Q: What chemical problem does this site on arsenate reductase pose?

A: Its helices and loops mix carboxylates with nonpolar side chains and exposed backbone. A binder has to cover that surface while compensating polar groups for the water they lose.

Q: The target sequence is: MTDFPVTIFHNPKCGTSRNTLAIIEAAGYAPTVVEYLKTGWTLEQLKDLAARTGVGARGLLRVKGTPAEELGLTDPAIADDAILAAMVEHPILVERPIVVTPKGAVLARPKERVLDVLDRQPPADAS

The starting antibody Fv is: VH: EVQLVQSGAEVKKPGASVKVSCKASGFDIEEYMIHWVRQRPGQGLEWIGWIFDYQDKTMFDPKFQGKARITVDASISTAYLELSRLRSDDTAVYYCSRHSLAYWGQGTLVTVSS VL: AVVMTQTPLSLPVTLGQPASISCKSSQSLTSKGGIILLNWFQQRPGQSPKRLIYLASYRDSGVPDRFSGSGSGTDFTLKISRVEAEDLGVYYCWQGTHEPRTFGQGTKLEIK

Predicted starting complex, target first:
Amino acid sequence: MTDFPVTIFHNPKCGTSRNTLAIIEAAGYAPTVVEYLKTGWTLEQLKDLAARTGVGARGLLRVKGTPAEELGLTDPAIADDAILAAMVEHPILVERPIVVTPKGAVLARPKERVLDVLDRQPPADAS
Amino acid sequence: EVQLVQSGAEVKKPGASVKVSCKASGFDIEEYMIHWVRQRPGQGLEWIGWIFDYQDKTMFDPKFQGKARITVDASISTAYLELSRLRSDDTAVYYCSRHSLAYWGQGTLVTVSS
Amino acid sequence: AVVMTQTPLSLPVTLGQPASISCKSSQSLTSKGGIILLNWFQQRPGQSPKRLIYLASYRDSGVPDRFSGSGSGTDFTLKISRVEAEDLGVYYCWQGTHEPRTFGQGTKLEIK
Repeated sequence: MTDFPVTIFHNPKCGTSRNTLAIIEAAGYAPTVVEYLKTGWTLEQLKDLAARTGVGARGLLRVKGTPAEELGLTDPAIADDAILAAMVEHPILVERPIVVTPKGAVLARPKERVLDVLDRQPPADAS
Repeated sequence: EVQLVQSGAEVKKPGASVKVSCKASGFDIEEYMIHWVRQRPGQGLEWIGWIFDYQDKTMFDPKFQGKARITVDASISTAYLELSRLRSDDTAVYYCSRHSLAYWGQGTLVTVSS
Repeated sequence: AVVMTQTPLSLPVTLGQPASISCKSSQSLTSKGGIILLNWFQQRPGQSPKRLIYLASYRDSGVPDRFSGSGSGTDFTLKISRVEAEDLGVYYCWQGTHEPRTFGQGTKLEIK
């Protein structure tokens, strides 16, 4: 039983996303797991996450395996609002995983970044 | 260096099928859209369609629906264009391309003659 | 399908002089996010096409600065400030905003 809500925006086919979830569970949380490829994003949600993670729209942009370059989004002159609008239309354009807690939000790439938003740690490997 | 290397020229009779290959190097072919474009003798460029293998999606110009099939074999880094029920007016150079047509294969001449 | 209309279809030029090619689309090429997926291509005889301009106005790597693209909405222009012999060939506009993706008819750039 925990009173510290943890949400992970998760892609189960992504190793970093799975490993981040494992860290959260090892620290003793029962996170809310959102499969964003199924549920999609709203523009308001993406604006909030871009701000709260501190990486901005371009920092959330996933290029490999997505239509990002076909849509011209990799050009640095393209405005953040255009990137966010494309992410609503194509949820796969958003990097993963994103973790949200009462301490803040993080793009957990690398996975260890998740520890910045947890209020307890997984057990250290002491065997 | 991104490279797209296509299979050699083909000669076919009307009613036959052909399968043109496009081998990618310098990138993982399944992670990007691959386009096919044709150019009939003395004519302009015609967009056929694209495949995005990672998302299991294809798109075609309606005039090639049911005529063209686009596939990827990621294990050998190769995209294919298959054309069925060939006619003499399918004689053309066929190109594969990537990145909103930034990178082009060398083209494959398909000749359909009786 | 979006129709891409190029004018002129044949453009005779004198080397060292400017050239200008128009491309007009039957629908706006501006996406919901404000991106204009309009590209220009050059095809020299016997060669594969080569992309010159992407996003209406950005030159690809290695493209000389005598080439420039401009326009918005439905009206686009490719300019060559001083035509050189290596510039002779056929030029195409292409749109990626709408499915199916479509080319213009081509403009042949040739000596007078």

How should I read the mutations and outcomes?

A: Binder residues carry HC or LC for heavy or light chain, and unprefixed residues are the target's. Numbering is sequential along each chain. All structures and binding effects are computed estimates, untested by experiment.

Q: The first step changes F to E at HC position 52 and S to H at HC position 100. The phenylalanine rests on G65 and T66, and the serine hydrogen-bonds to E70. Which direction does predicted binding move?

A: Sharply downward, so the starting design remains the parent sequence. No reliable pose emerges. Added negative charge or crowding near E70 could be responsible.

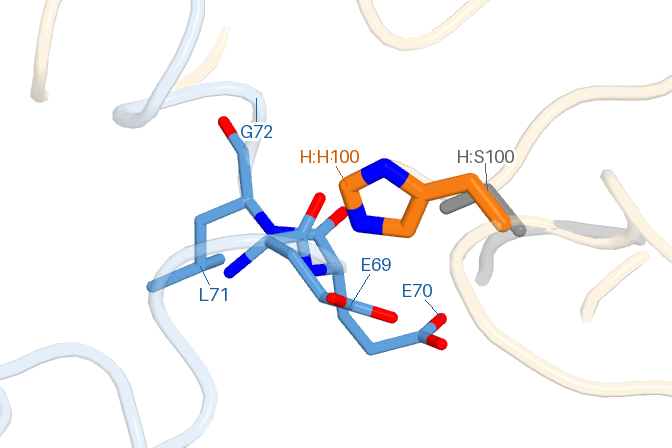
S to H at HC position 100, overlaid on the parent pose near E69, E70 and L71, with the old side chain gray, the new one orange and target residues blue. These views use one predicted model apiece and draw its polar contacts as dashes; some don't hold up in repeat predictions, and the text doesn't count them.

Q: Next is Y to R at LC position 58, where tyrosine grazes D75 and A77. Is this variant predicted to bind more strongly?

A: Yes, it appears to, and it becomes the parent sequence. The arginine forms a salt bridge with D75, probably turning a marginal contact into a useful one.

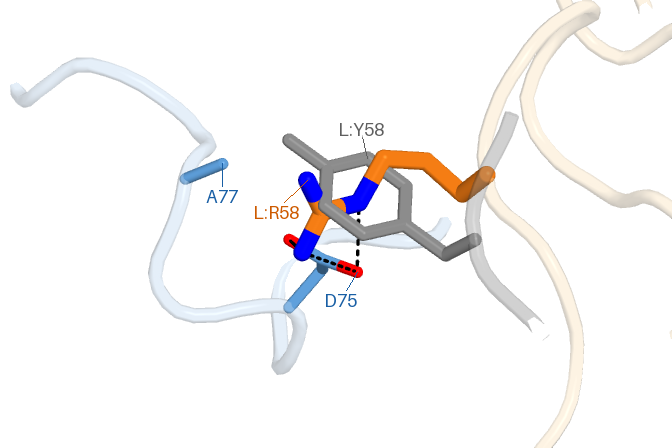
Y to R at LC position 58, beside D75 and A77.

Q: Take Y to L at LC position 54 with R to K at LC position 58. The framework tyrosine packs against and hydrogen-bonds to D75, the arginine's partner. Does the pair strengthen or weaken the modeled complex?

A: It weakens it greatly and is dropped. Neither new residue keeps a steady contact, the pose shifts, and HC R98 loses its salt bridge to E69. The cost may lie in that wider rearrangement.

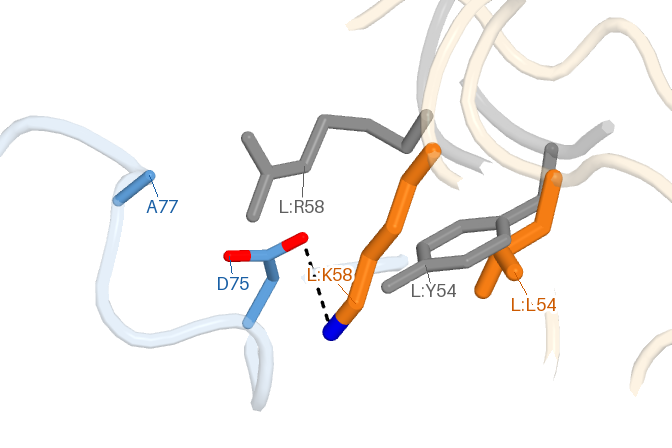
Y to L at LC position 54 and R to K at LC position 58, near D75 and A77.

Q: In the parent sequence, HC F52 lies across G65, T66 and P67. Where does predicted binding go with F to H at that position?

A: Far downward, so phenylalanine stays. The model finds no dependable pose. This lone mutation suggests that a smaller, more polar ring covers this stretch poorly.

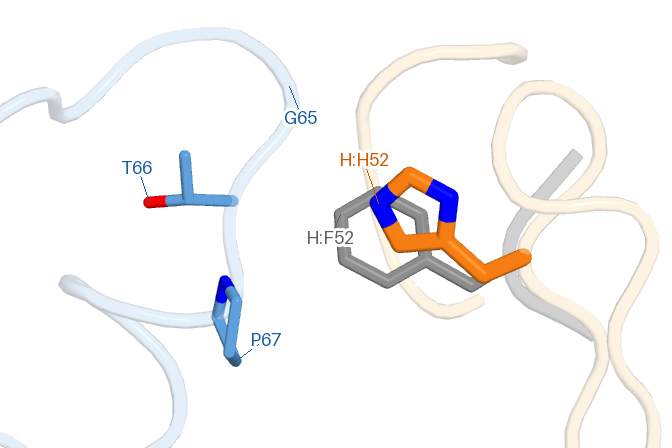
F to H at HC position 52, overlaid on the parent pose by G65, T66 and P67.

Q: What about F to I at that same HC position 52, plus K to R at LC position 32, whose lysine just reaches E89? Is stronger binding expected?

A: No, it appears much weaker, and neither is kept. The pose is again uncertain. Losing the flat phenyl ring would fit the earlier results, though the arginine's effect is not isolated.

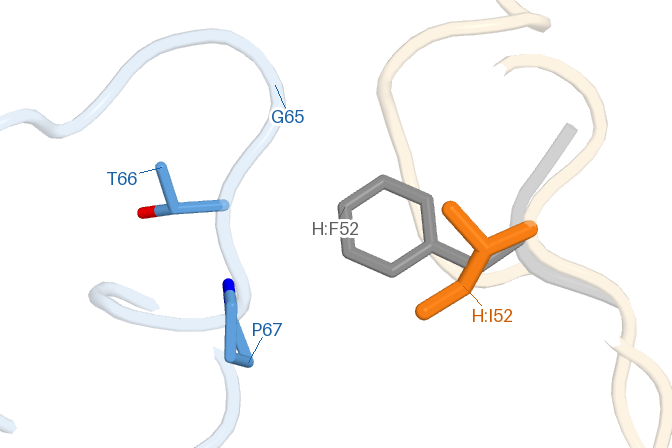
F to I at HC position 52, superimposed on the parent pose by G65, T66 and P67.

Q: Now come H to K at HC position 99 and R to L at LC position 58. The histidine touches E69 and E70, hydrogen-bonding to the latter, and the arginine pairs with D75. Is the complex strengthened or weakened?

A: Strengthened, by prediction, and both join the parent sequence. The lysine lies against E69 with a backbone hydrogen bond to E70, while the leucine only brushes D75 and A77. Positive charge near the glutamates may help, but the contacts do not explain a gain despite the lost salt bridge.

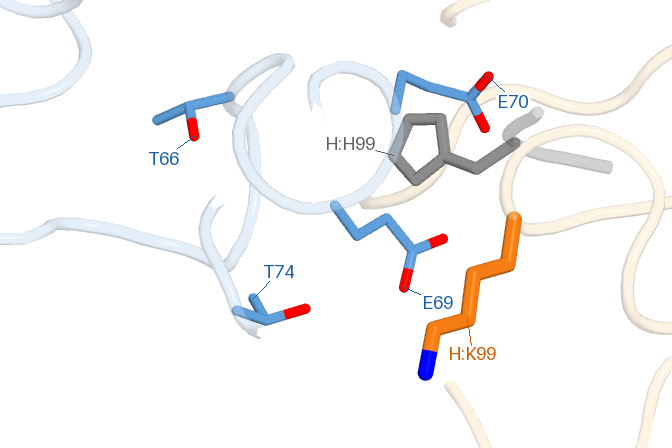
H to K at HC position 99, near T66, E69, E70 and T74.

Q: HC Y32 leans on E69, and HC H35 hydrogen-bonds to E70. Which way does predicted binding move with Y to H at HC position 32 and H to L at HC position 35?

A: Downward, so both are discarded. The new histidine hydrogen-bonds to E69, but the leucine hardly reaches E70. Depriving E70 of a polar partner may outweigh the new bond.

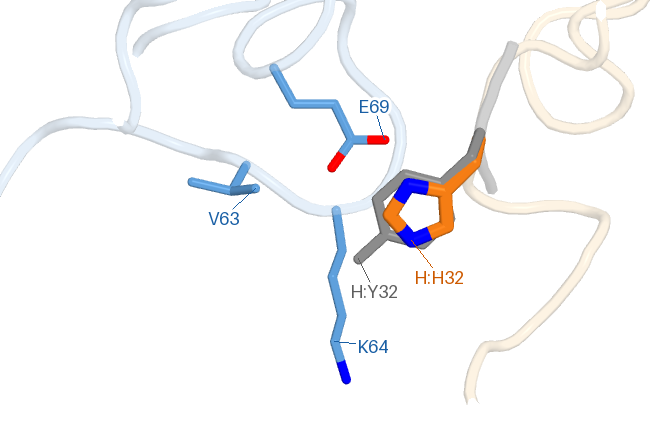
Y to H at HC position 32, beside V63, K64 and E69.

Q: LC G33 makes only glancing contact with A82 and A85. Is G to F at that position predicted to bind more strongly?

A: Yes, and it is carried forward. The ring covers A85, A86, E89 and H90, and neighboring LC K32 gains a salt bridge to E89. Burying this helix face probably outweighs the contacts lost elsewhere.

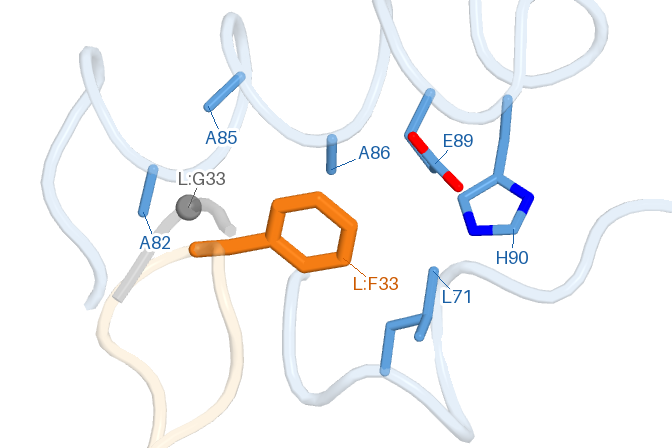
G to F at LC position 33, with A82, A85, A86, E89 and H90.

Q: Does Y to P at LC position 54, replacing the tyrosine that hydrogen-bonds to D75, strengthen or weaken the modeled complex?

A: It does neither, and the parent sequence stands. Proline makes no lasting contact, but LC L58 settles against D75, LC L55 against G72 and LC F33 against L71, perhaps compensating. The hydrogen bond seems dispensable in this background.

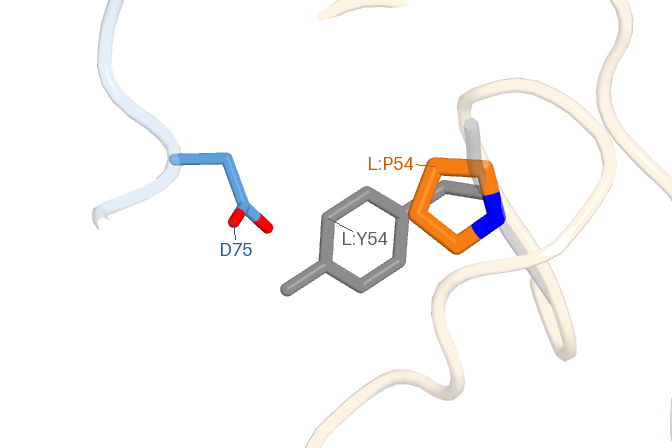
Y to P at LC position 54, near D75.

Q: This step combines Y to G at HC position 32 with F to W at LC position 33, I to Y at LC position 35 and R to K at LC position 101. The old residues respectively touch E69, cover the A85 patch, contact L73, I78 and A82, and pair with E70. Where does predicted binding move?

A: Steeply downward, and none is retained. With no trustworthy pose, blame cannot be assigned, though two enlarged side chains in one loop may crowd it.

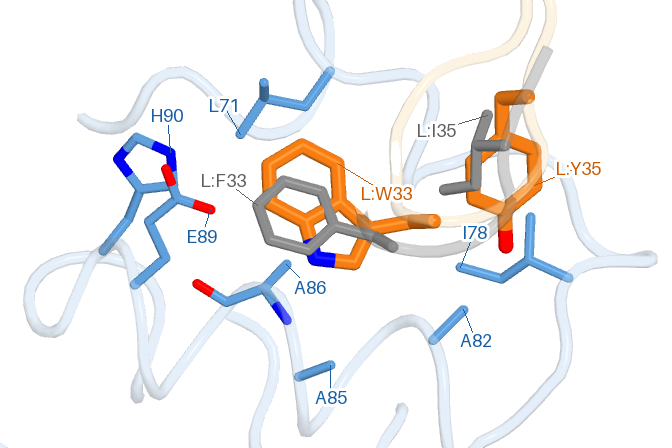
F to W at LC position 33 and I to Y at LC position 35, near I78, A82, A85 and H90.

Q: Consider M to Y at HC position 33, Y to G at HC position 54, S to T at HC position 100 and R to Y at LC position 101. The methionine, serine and arginine meet E70 through packing, hydrogen bonds and a salt bridge, respectively. The old tyrosine hydrogen-bonds to R62 and touches G65. Is stronger binding predicted?

A: Yes, and all four enter the parent sequence. HC Y33 spans P67 and E70, and HC T100 sits against E70, while HC G54 and LC Y101 hold no steady contact. Better packing may contribute, but several polar bonds vanish, and no single mutation can take the credit.

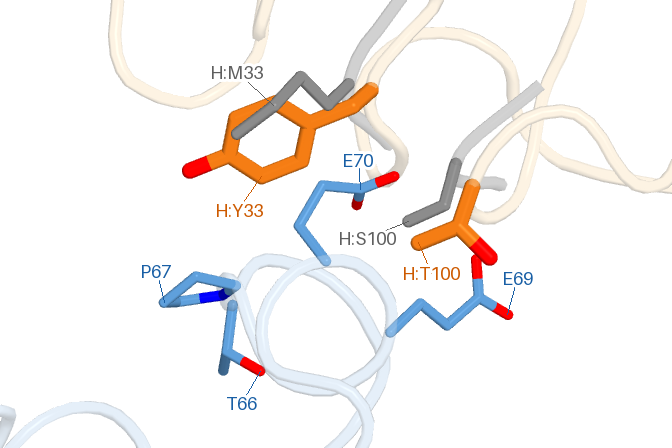
M to Y at HC position 33 and S to T at HC position 100, around P67, E69 and E70.

Q: Then Y to D at HC position 33 and K to E at HC position 99 replace the ring on P67 and E70 and the lysine on E69. Do they strengthen or weaken the complex?

A: They weaken it severely in the prediction and are left behind. No convincing pose remains, plausibly because the new carboxylates repel E69 and E70.

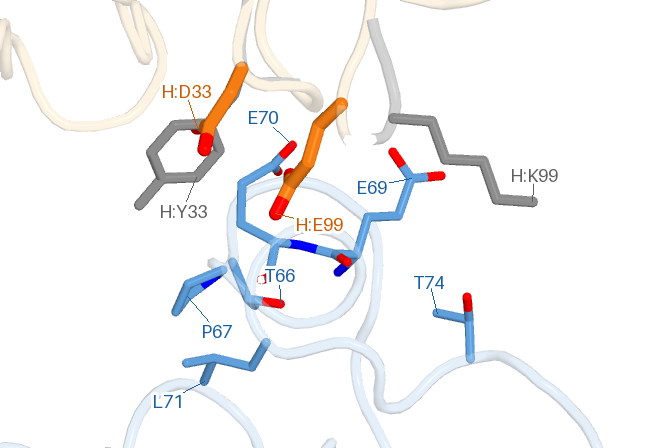
Y to D at HC position 33 and K to E at HC position 99, overlaid on the parent pose near P67, E69 and E70.

Q: LC L55 nestles against D75 and I78. Which direction does computed binding take with L to Y at that position?

A: Downward, so leucine stays. Tyrosine keeps both contacts and adds G72, so the contacts alone do not explain the decline.

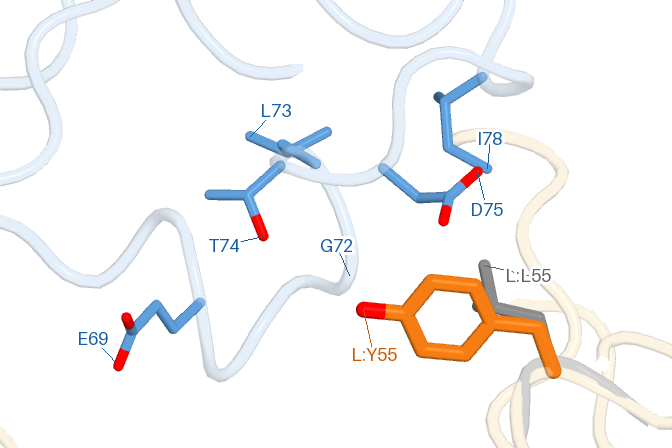
L to Y at LC position 55, beside G72, D75 and I78.

Q: Next are T to Y at HC position 100, F to K at LC position 33, I to V at LC position 35 and L to H at LC position 37. The old residues touch, in order, E70, the A85 patch, the surface around L73 and I78, and L71. Is this variant expected to bind more strongly?

A: No, it appears far weaker, and the parent sequence holds. Its pose is unresolved. Lost nonpolar packing and extra bulk near E70 are both possible causes.

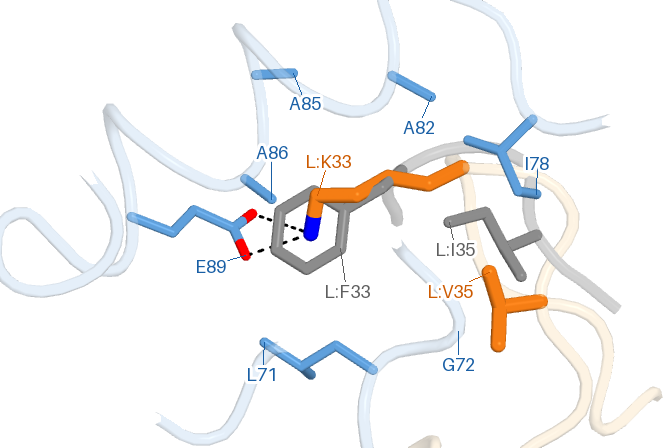
F to K at LC position 33 and I to V at LC position 35, near L71, I78, A85 and E89.

Q: HC E31 rests on K64 and shares a backbone-to-backbone hydrogen bond with G65. Does E to Q at that position strengthen or weaken the modeled complex?

A: Neither, so glutamate remains. Glutamine keeps the backbone bond and trades the K64 contact for more contact with G65, suggesting that the charge matters little.

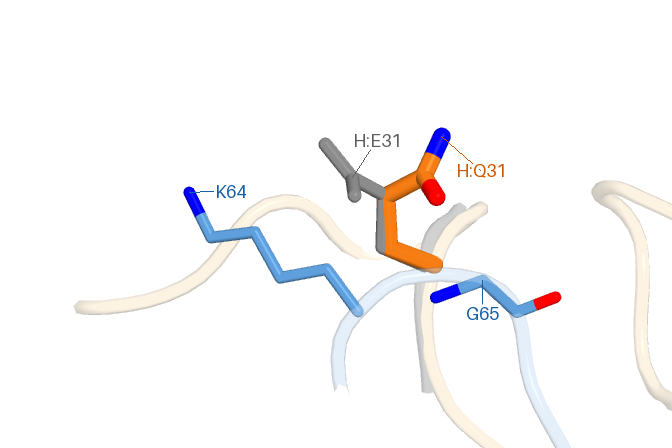
E to Q at HC position 31, beside K64 and G65.

Q: Which design comes out best overall?

A: The current parent sequence, which has a confidently modeled interface and is predicted to bind far better than the start. It carries HC Y33, HC G54, HC K99, HC T100, LC F33, LC L58 and LC Y101: VH: EVQLVQSGAEVKKPGASVKVSCKASGFDIEEYYIHWVRQRPGQGLEWIGWIFDGQDKTMFDPKFQGKARITVDASISTAYLELSRLRSDDTAVYYCSRKTLAYWGQGTLVTVSS VL: AVVMTQTPLSLPVTLGQPASISCKSSQSLTSKFGIILLNWFQQRPGQSPKRLIYLASLRDSGVPDRFSGSGSGTDFTLKISRVEAEDLGVYYCWQGTHEPYTFGQGTKLEIK

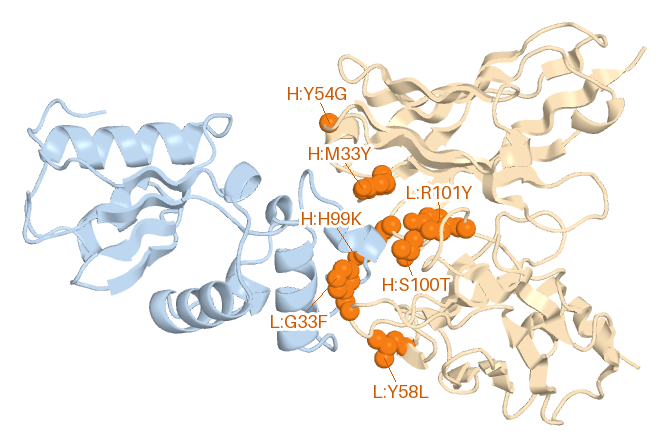
The final complex, with the target pale blue, the binder pale orange and side chains that differ from the start as orange spheres.

Q: What does this target want from a binder?

A: The predictions favor aromatic cover from HC F52 on G65 and T66 and from LC F33 on the A85 patch, with less direct support for HC Y33 on P67. Aliphatic LC I35, LC L37 and LC L55 line the surface around L71 and I78. The glutamates suit positive or hydrogen-bonding partners: HC R98 for E69, HC H35 for E70 and LC K32 for E89, although not every salt bridge needs keeping. The predictions argue against replacing HC F52 or putting tyrosine at LC position 55. Combined mutations also caution against acids facing E69 and E70, rings at HC position 100, and polar residues on the LC's nonpolar contacts.